Student: One glutamate stands out in a helix of this target, a PepSY domain-containing protein from Pseudomonadota. How does the nanobody meet it?

The target is: MNKKLVPSLFIFVTLALLSACNEDDKEHKIPVSEVPSNIINIVQNALPGIALKEAEIEMEDNVTVYELEGKLINGNEYEIEITESGTIIKIELDD

The starting nanobody is: DVQLQASGGGSVQAGGSLRLSCVASQNISSFNVLGWYRQVPGSQRERVALITRSVTIYAGSVEGRFTISRDNAKNSIYLQMNNLKPEDSAVYYCRAVGSDAYWGQGTQVTVSS

Predicted starting complex, target first:
Amino acid sequence: MNKKLVPSLFIFVTLALLSACNEDDKEHKIPVSEVPSNIINIVQNALPGIALKEAEIEMEDNVTVYELEGKLINGNEYEIEITESGTIIKIELDD
Amino acid sequence: DVQLQASGGGSVQAGGSLRLSCVASQNISSFNVLGWYRQVPGSQRERVALITRSVTIYAGSVEGRFTISRDNAKNSIYLQMNNLKPEDSAVYYCRAVGSDAYWGQGTQVTVSS
Repeated sequence: MNKKLVPSLFIFVTLALLSACNEDDKEHKIPVSEVPSNIINIVQNALPGIALKEAEIEMEDNVTVYELEGKLINGNEYEIEITESGTIIKIELDD
Repeated sequence: DVQLQASGGGSVQAGGSLRLSCVASQNISSFNVLGWYRQVPGSQRERVALITRSVTIYAGSVEGRFTISRDNAKNSIYLQMNNLKPEDSAVYYCRAVGSDAYWGQGTQVTVSS
């Protein structure tokens, strides 16, 4: 047990978590098979051979973003964010 | 080629309801993502609601008031809009996305106070 709860902690515990569901940037898991195929193709062209494992849709006020996670043959795992128009905005190596 | 025909727009008082329909010329079951978008003059088209086979997603401004649904047998997508507000006034477009993406023609929704 770490002391992160110690004293200063209660700070966080406060509720805001419980009562304030912010809907602005909700993430929703979807099966990879339900991601539009043009999005999949763009990501696979950018990371040839990637085996996509998980997908999420983020719904921001005016922009839809897909978050994809996958693994290359070399064992490296990546997180990719790509807009619904097909613009890749992030490729990040996951630990 | 896929054609999408949206309808059901009109004028309504604030607090009222409308139901939009969008009929596809081909099987909608072949699309991964179906949705409704809206646009006011001078702004970009914004997403209102999406539906996949397993998930429905709404813009925060319409959640709890709007419901997207589909009827695969009728090749149709719907948007039930309840408790309408003047800021919901826009041209509404349906969209279907699979291997290619298609837009419907717009249908005007006007909400007066």

Tutor: That is E34, numbering each chain sequentially, and binder T52 and S54 in CDR2 hydrogen-bond to it. Nearby, binder N32, V33 and V97 rest against target P36, while binder R95 forms a salt bridge with target E84. All structures and outcomes here are computed, and none is measured.

Student: What does T52D do to the starting binder?

Tutor: It is predicted to be deleterious. Aspartate puts a negative charge where threonine bonds to target E34, so repulsion is plausible, though the design has no reliable pose. The start remains our reference, the best design so far.

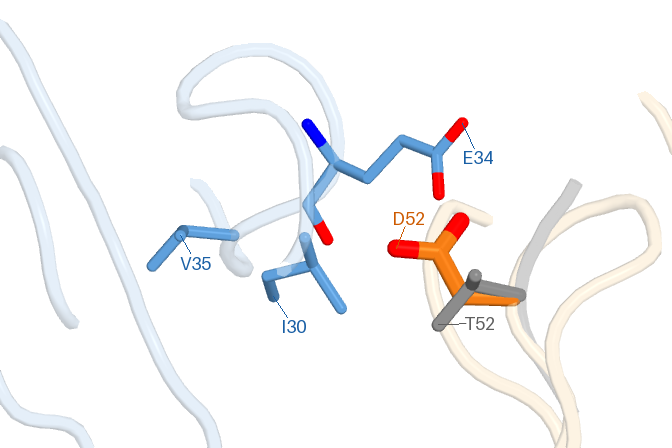
T52D is overlaid on the earlier pose near target I30, E34 and V35, with the old side chain gray, the new orange and target residues blue. Each close-up shows one of several predicted models, with close polar atoms joined by dashes; the description keeps to bonds found in a majority of the models.

Student: And S54G/A59H/G98R/S99T?

Tutor: Predicted affinity is lower. Glycine cannot make serine's side-chain bond to target E34, and the other positions only graze the target in the reference. With the new placement uncertain, no single change takes the blame.

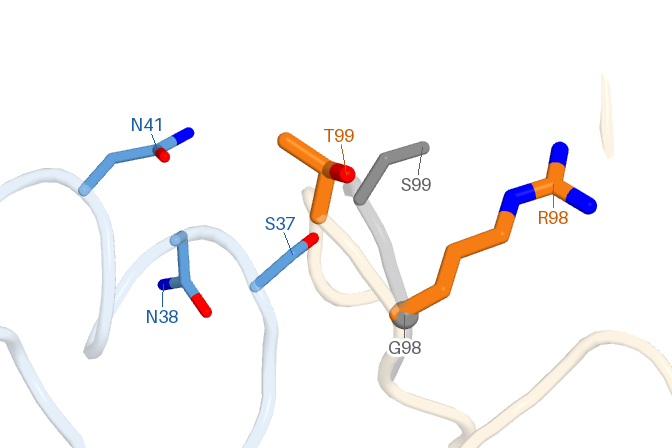
G98R and S99T are laid onto the earlier pose beside target S37, N38 and N41.

Student: What about V97M?

Tutor: Predicted affinity is much higher, and this becomes the reference. In CDR3, methionine lies against target P36, as valine does. Binder N32 gains a hydrogen bond to the backbone of target S37, and binder G98 bonds backbone to backbone with target S37 and N38. The longer side chain may reseat the loops.

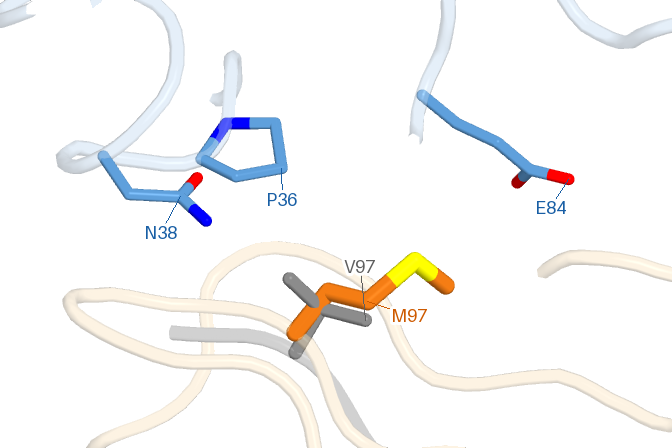
V97M is shown with target P36, N38 and E84.

Student: How does T52V fare?

Tutor: It is predicted to be strongly deleterious. Valine keeps threonine's shape but lacks the hydroxyl that bonds to target E34, which may explain why no convincing complex emerges in this background.

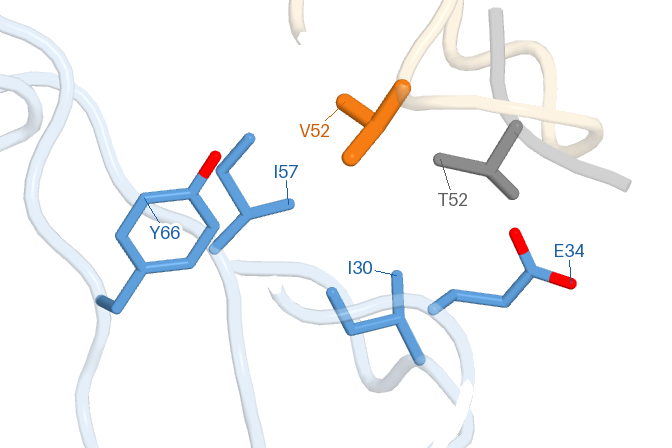
T52V is shown among target I30, E34, I57 and Y66.

Student: And V33E/T52V/V55H/Y58M?

Tutor: The set is predicted to be beneficial and becomes the reference. The pose shifts. Binder position 33 leaves target P36 to hydrogen-bond with target T64 and Y66, despite the like charge of E84 nearby. Binder V52 now touches target P36 and Y66, so valine may suit these new surroundings. Binder H55 keeps target I30 and adds K29, P31 and E34, while binder M58 makes only glancing contact. Elsewhere, binder N32 bonds to target N38, and M97 reaches target E84. No change can be credited alone.

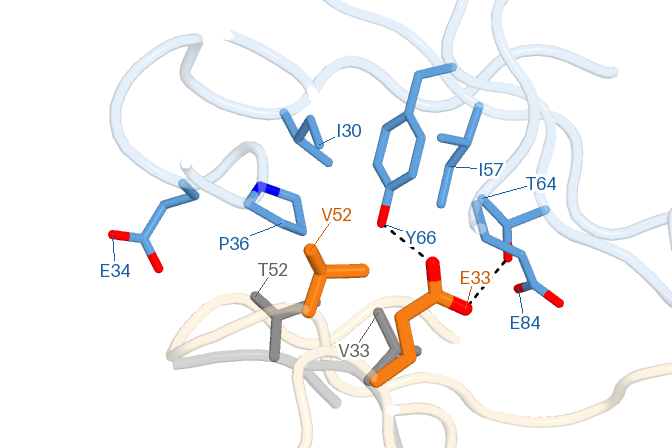
V33E and T52V appear near target P36, T64, Y66 and E84, with the old binder laid onto the new pose.

Student: What comes of I28V/R53T/S99A?

Tutor: Predicted affinity is far lower. Of the replaced residues, only R53 has a steady partner, target E34. The design lacks a dependable pose, so the contacts leave the cause open.

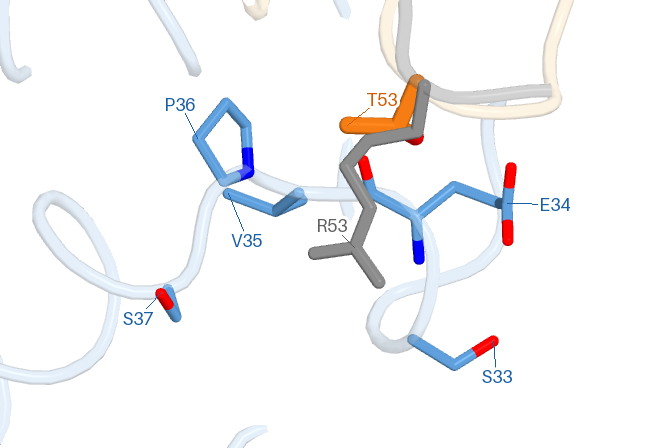
R53T is overlaid on the earlier pose beside target S33 through S37.

Student: And N32S/S54E/H55L/I57T?

Tutor: That is predicted to be very deleterious. The replaced residues all touch the target, and no clear binding mode remains. Binder E54 may repel target E34, and threonine offers less nonpolar surface where binder I57 meets target H28, I30, I57 and M59.

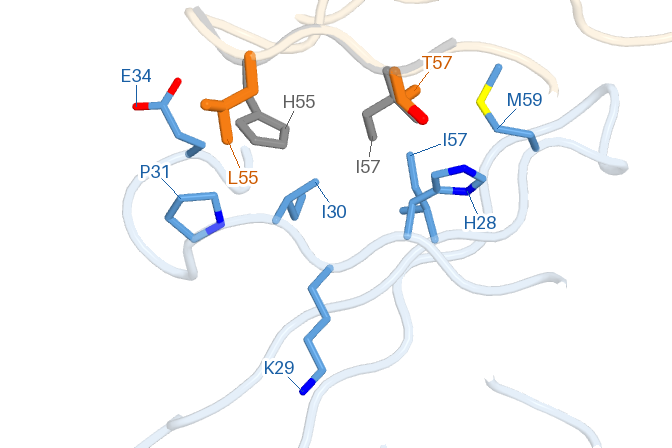
H55L and I57T are laid onto the earlier pose near target H28, I30, E34, I57 and M59.

Student: What about R53T/S99A/D100T?

Tutor: Predicted affinity is again much lower. Binder R53 leans on target E34, whereas S99 and D100 have no lasting contact, and the new interface is unresolved. R53T and S99A recur together, so their effects are not separated.

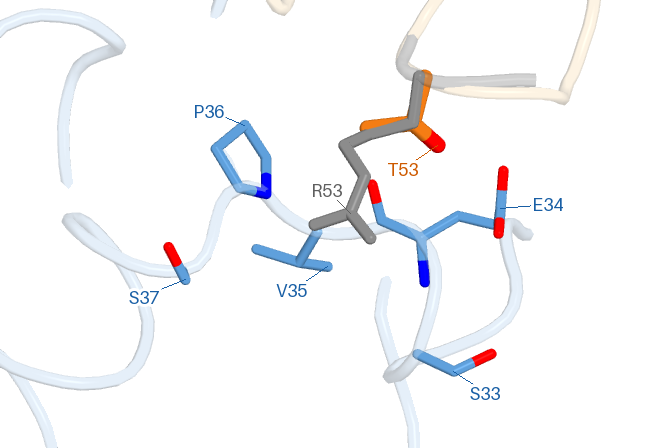
R53T is superimposed on the earlier pose near target E34, V35 and P36.

Student: How does L50G/R53N/M97V do?

Tutor: It is predicted to be strongly deleterious. In the reference, binder L50 covers target I57 and M59, R53 meets target E34, and M97 meets target E84 and S85. Shortening them all probably removes packing, though no trustworthy pose shows it.

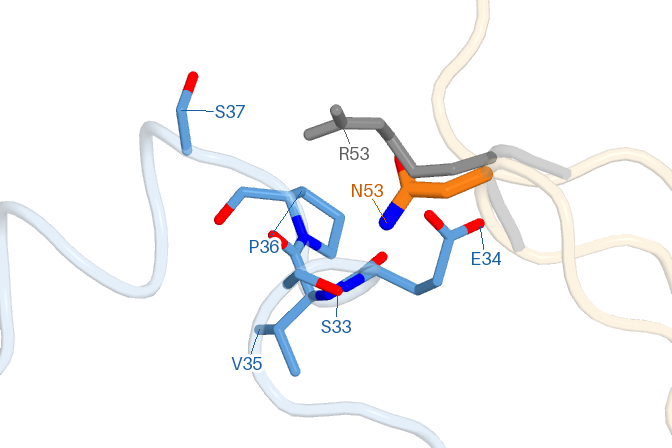
R53N is overlaid on the earlier pose beside target S33 through S37.

Student: And I28V/R53T/G98L?

Tutor: Predicted affinity is higher, making this the reference. Binder T53 retains contact with target E34 and adds a hydrogen bond to its backbone. Binder V28 and L98 have no steady partners. This design differs from I28V/R53T/S99A only at 98 and 99, so gaining leucine, keeping serine or both seem to matter, for reasons the contacts do not reveal.

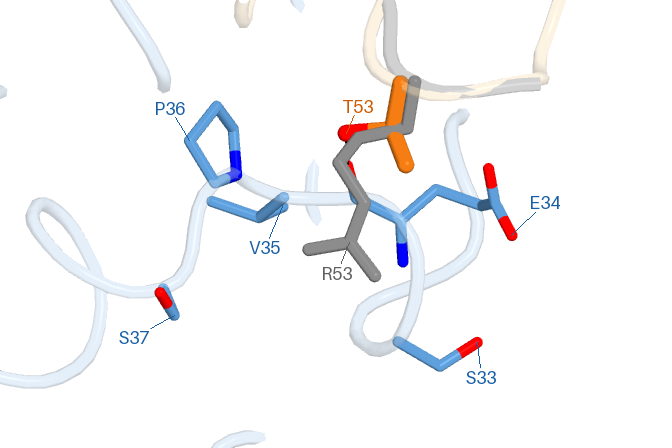
R53T is shown with target S33 through S37.

Student: What does N32I/T53E/I57F give?

Tutor: Much lower predicted affinity. Isoleucine cannot reproduce asparagine's side-chain hydrogen bonding near target N38, glutamate brings like charge toward target E34, and phenylalanine may crowd the patch around target I30. These are inferences, since the binder finds no definite position.

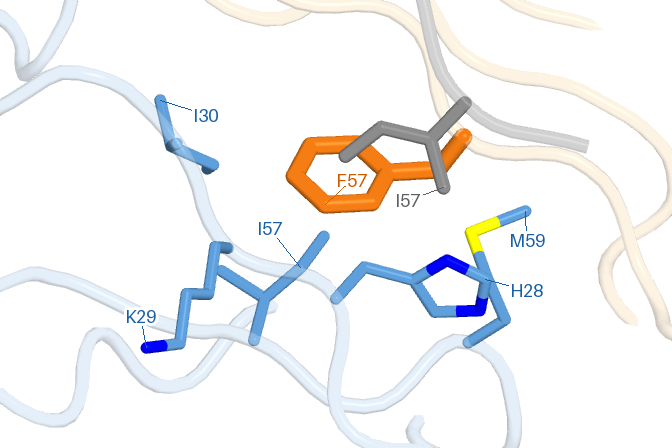
I57F is laid onto the earlier pose among target H28, I30, I57 and M59.

Student: And N32H/E33Y/V52F?

Tutor: Together they are predicted to be highly deleterious. The carboxylate that bonds to target T64 and Y66 is gone, and rings replace the compact binder residues against target P36. Crowding could explain the lack of a settled pose.

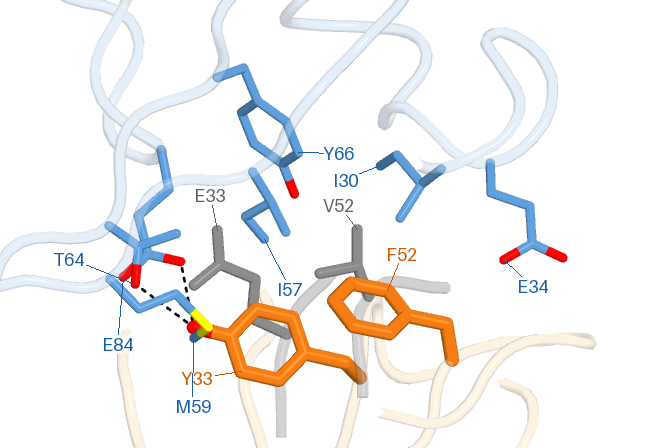
E33Y and V52F are shown near target I30, T64, Y66 and E84.

Student: What about N32R/E33N/I57M/A59Y?

Tutor: Predicted affinity is far lower. The changes alter the partners of target N38, T64 and Y66, and reshape the surface facing target M59. Without a credible complex, their shares are unknown.

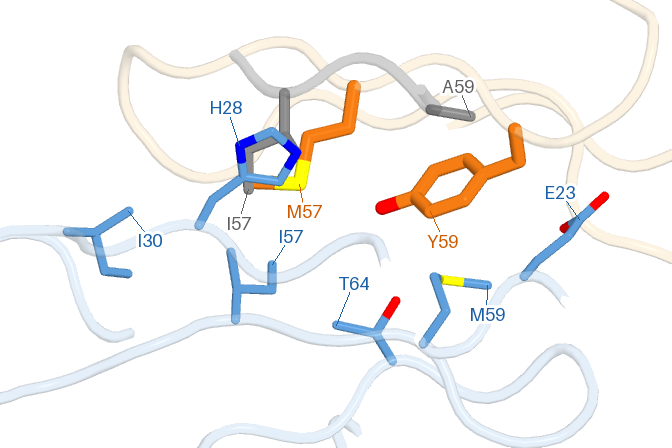
I57M and A59Y appear with target H28, I30, I57 and M59.

Student: How does E33T/V52T/T53P/H55R fare?

Tutor: It is predicted to be markedly deleterious. Binder T33 may be too short to bridge target T64 and Y66, and proline may distort the loop holding target E34. The new arrangement is too uncertain to check either idea.

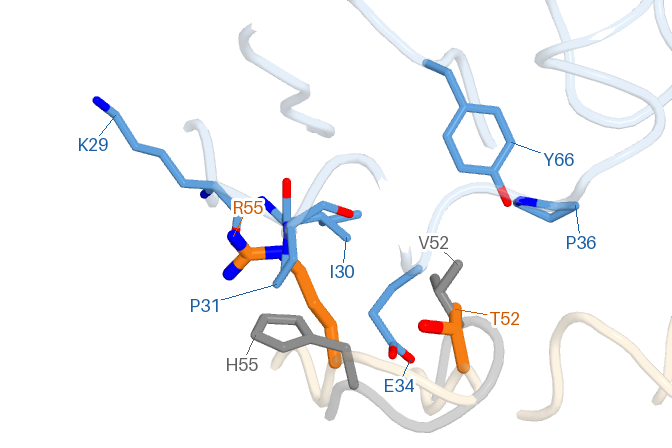
H55R and V52T are overlaid on the earlier pose near target I30, E34, P36 and Y66.

Student: And N32S/I57A/A59F?

Tutor: Here predicted affinity is much lower. Binder S32 still touches target P36 but loses the bond to N38. Binder A57 keeps target H28 while giving up I30, I57 and M59. Binder F59 meets target H28, and binder L50 and V52 pick up target I57, but L50 loses target M59 and binder R47 loses its bond to target D61. The new packing apparently fails to compensate.

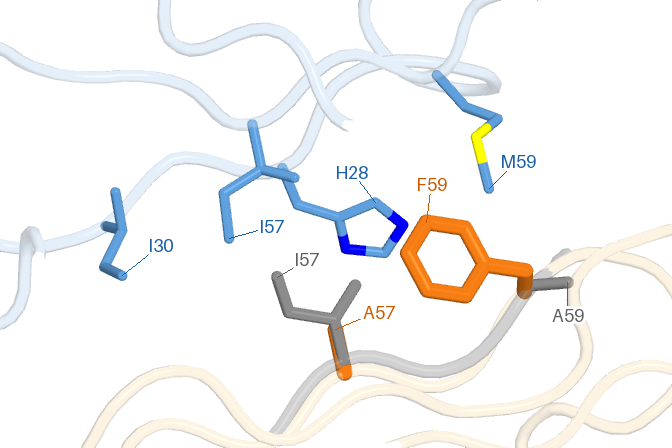
I57A and A59F are shown against target H28, I30, I57 and M59.

Student: What about V52T/H55G/M58Y/M97V?

Tutor: This is predicted to be strongly deleterious. Glycine removes the histidine ring lying along target I30, P31 and E34. The other changes restore starting residues, which may not suit the shifted interface, although no reliable pose is available to tell.

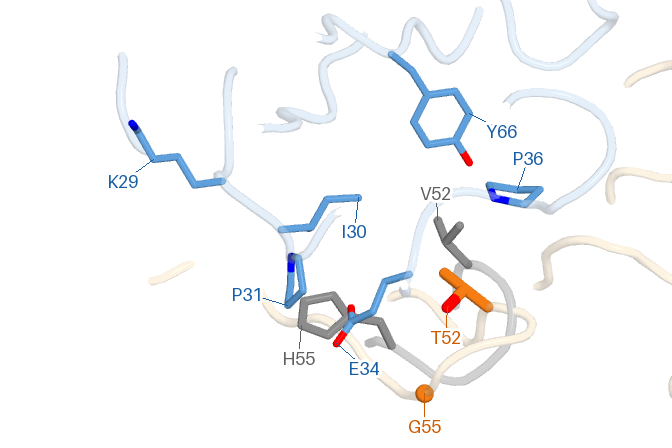
H55G and V52T appear near target I30, P31, E34, P36 and Y66.

Student: Which design is best overall?

Tutor: The one carrying I28V/V33E/T52V/R53T/V55H/Y58M/V97M/G98L. Its predicted affinity is far higher than the start's, and its interface is modelled with confidence.

Its sequence is: DVQLQASGGGSVQAGGSLRLSCVASQNVSSFNELGWYRQVPGSQRERVALIVTSHTIMAGSVEGRFTISRDNAKNSIYLQMNNLKPEDSAVYYCRAMLSDAYWGQGTQVTVSS

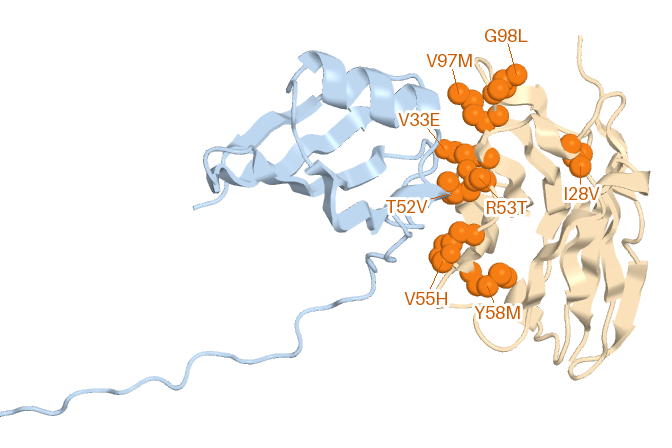
The whole final complex shows the target in pale blue and the binder in pale orange, with side chains that differ from the start as orange spheres.

Student: So what does this target want from a binder?

Tutor: The predictions favor a CDR2 that surrounds target E34 with hydrogen bonds, here from binder T53, S54 and H55. They favor aliphatic packing beside it, with binder I57 and L50 on the patch around target M59, and V52 against target P36 and Y66. That valine depends on context, since it is predicted to be deleterious without its accompanying changes. Methionine at binder 97 is the only change with a predicted benefit in isolation.

Around these, the preferred interface is polar. Binder N32 bonds to target N38, E33 to target T64 and Y66, and R95 to target E84, while framework Y37, R45 and R47 hold the target loop around N62.

Designs fare poorly in the predictions when they put acidic residues at binder 52 to 54, replace binder N32 or I57, or carry S99A. Most of those changes come in groups, so they are cautions rather than isolated effects.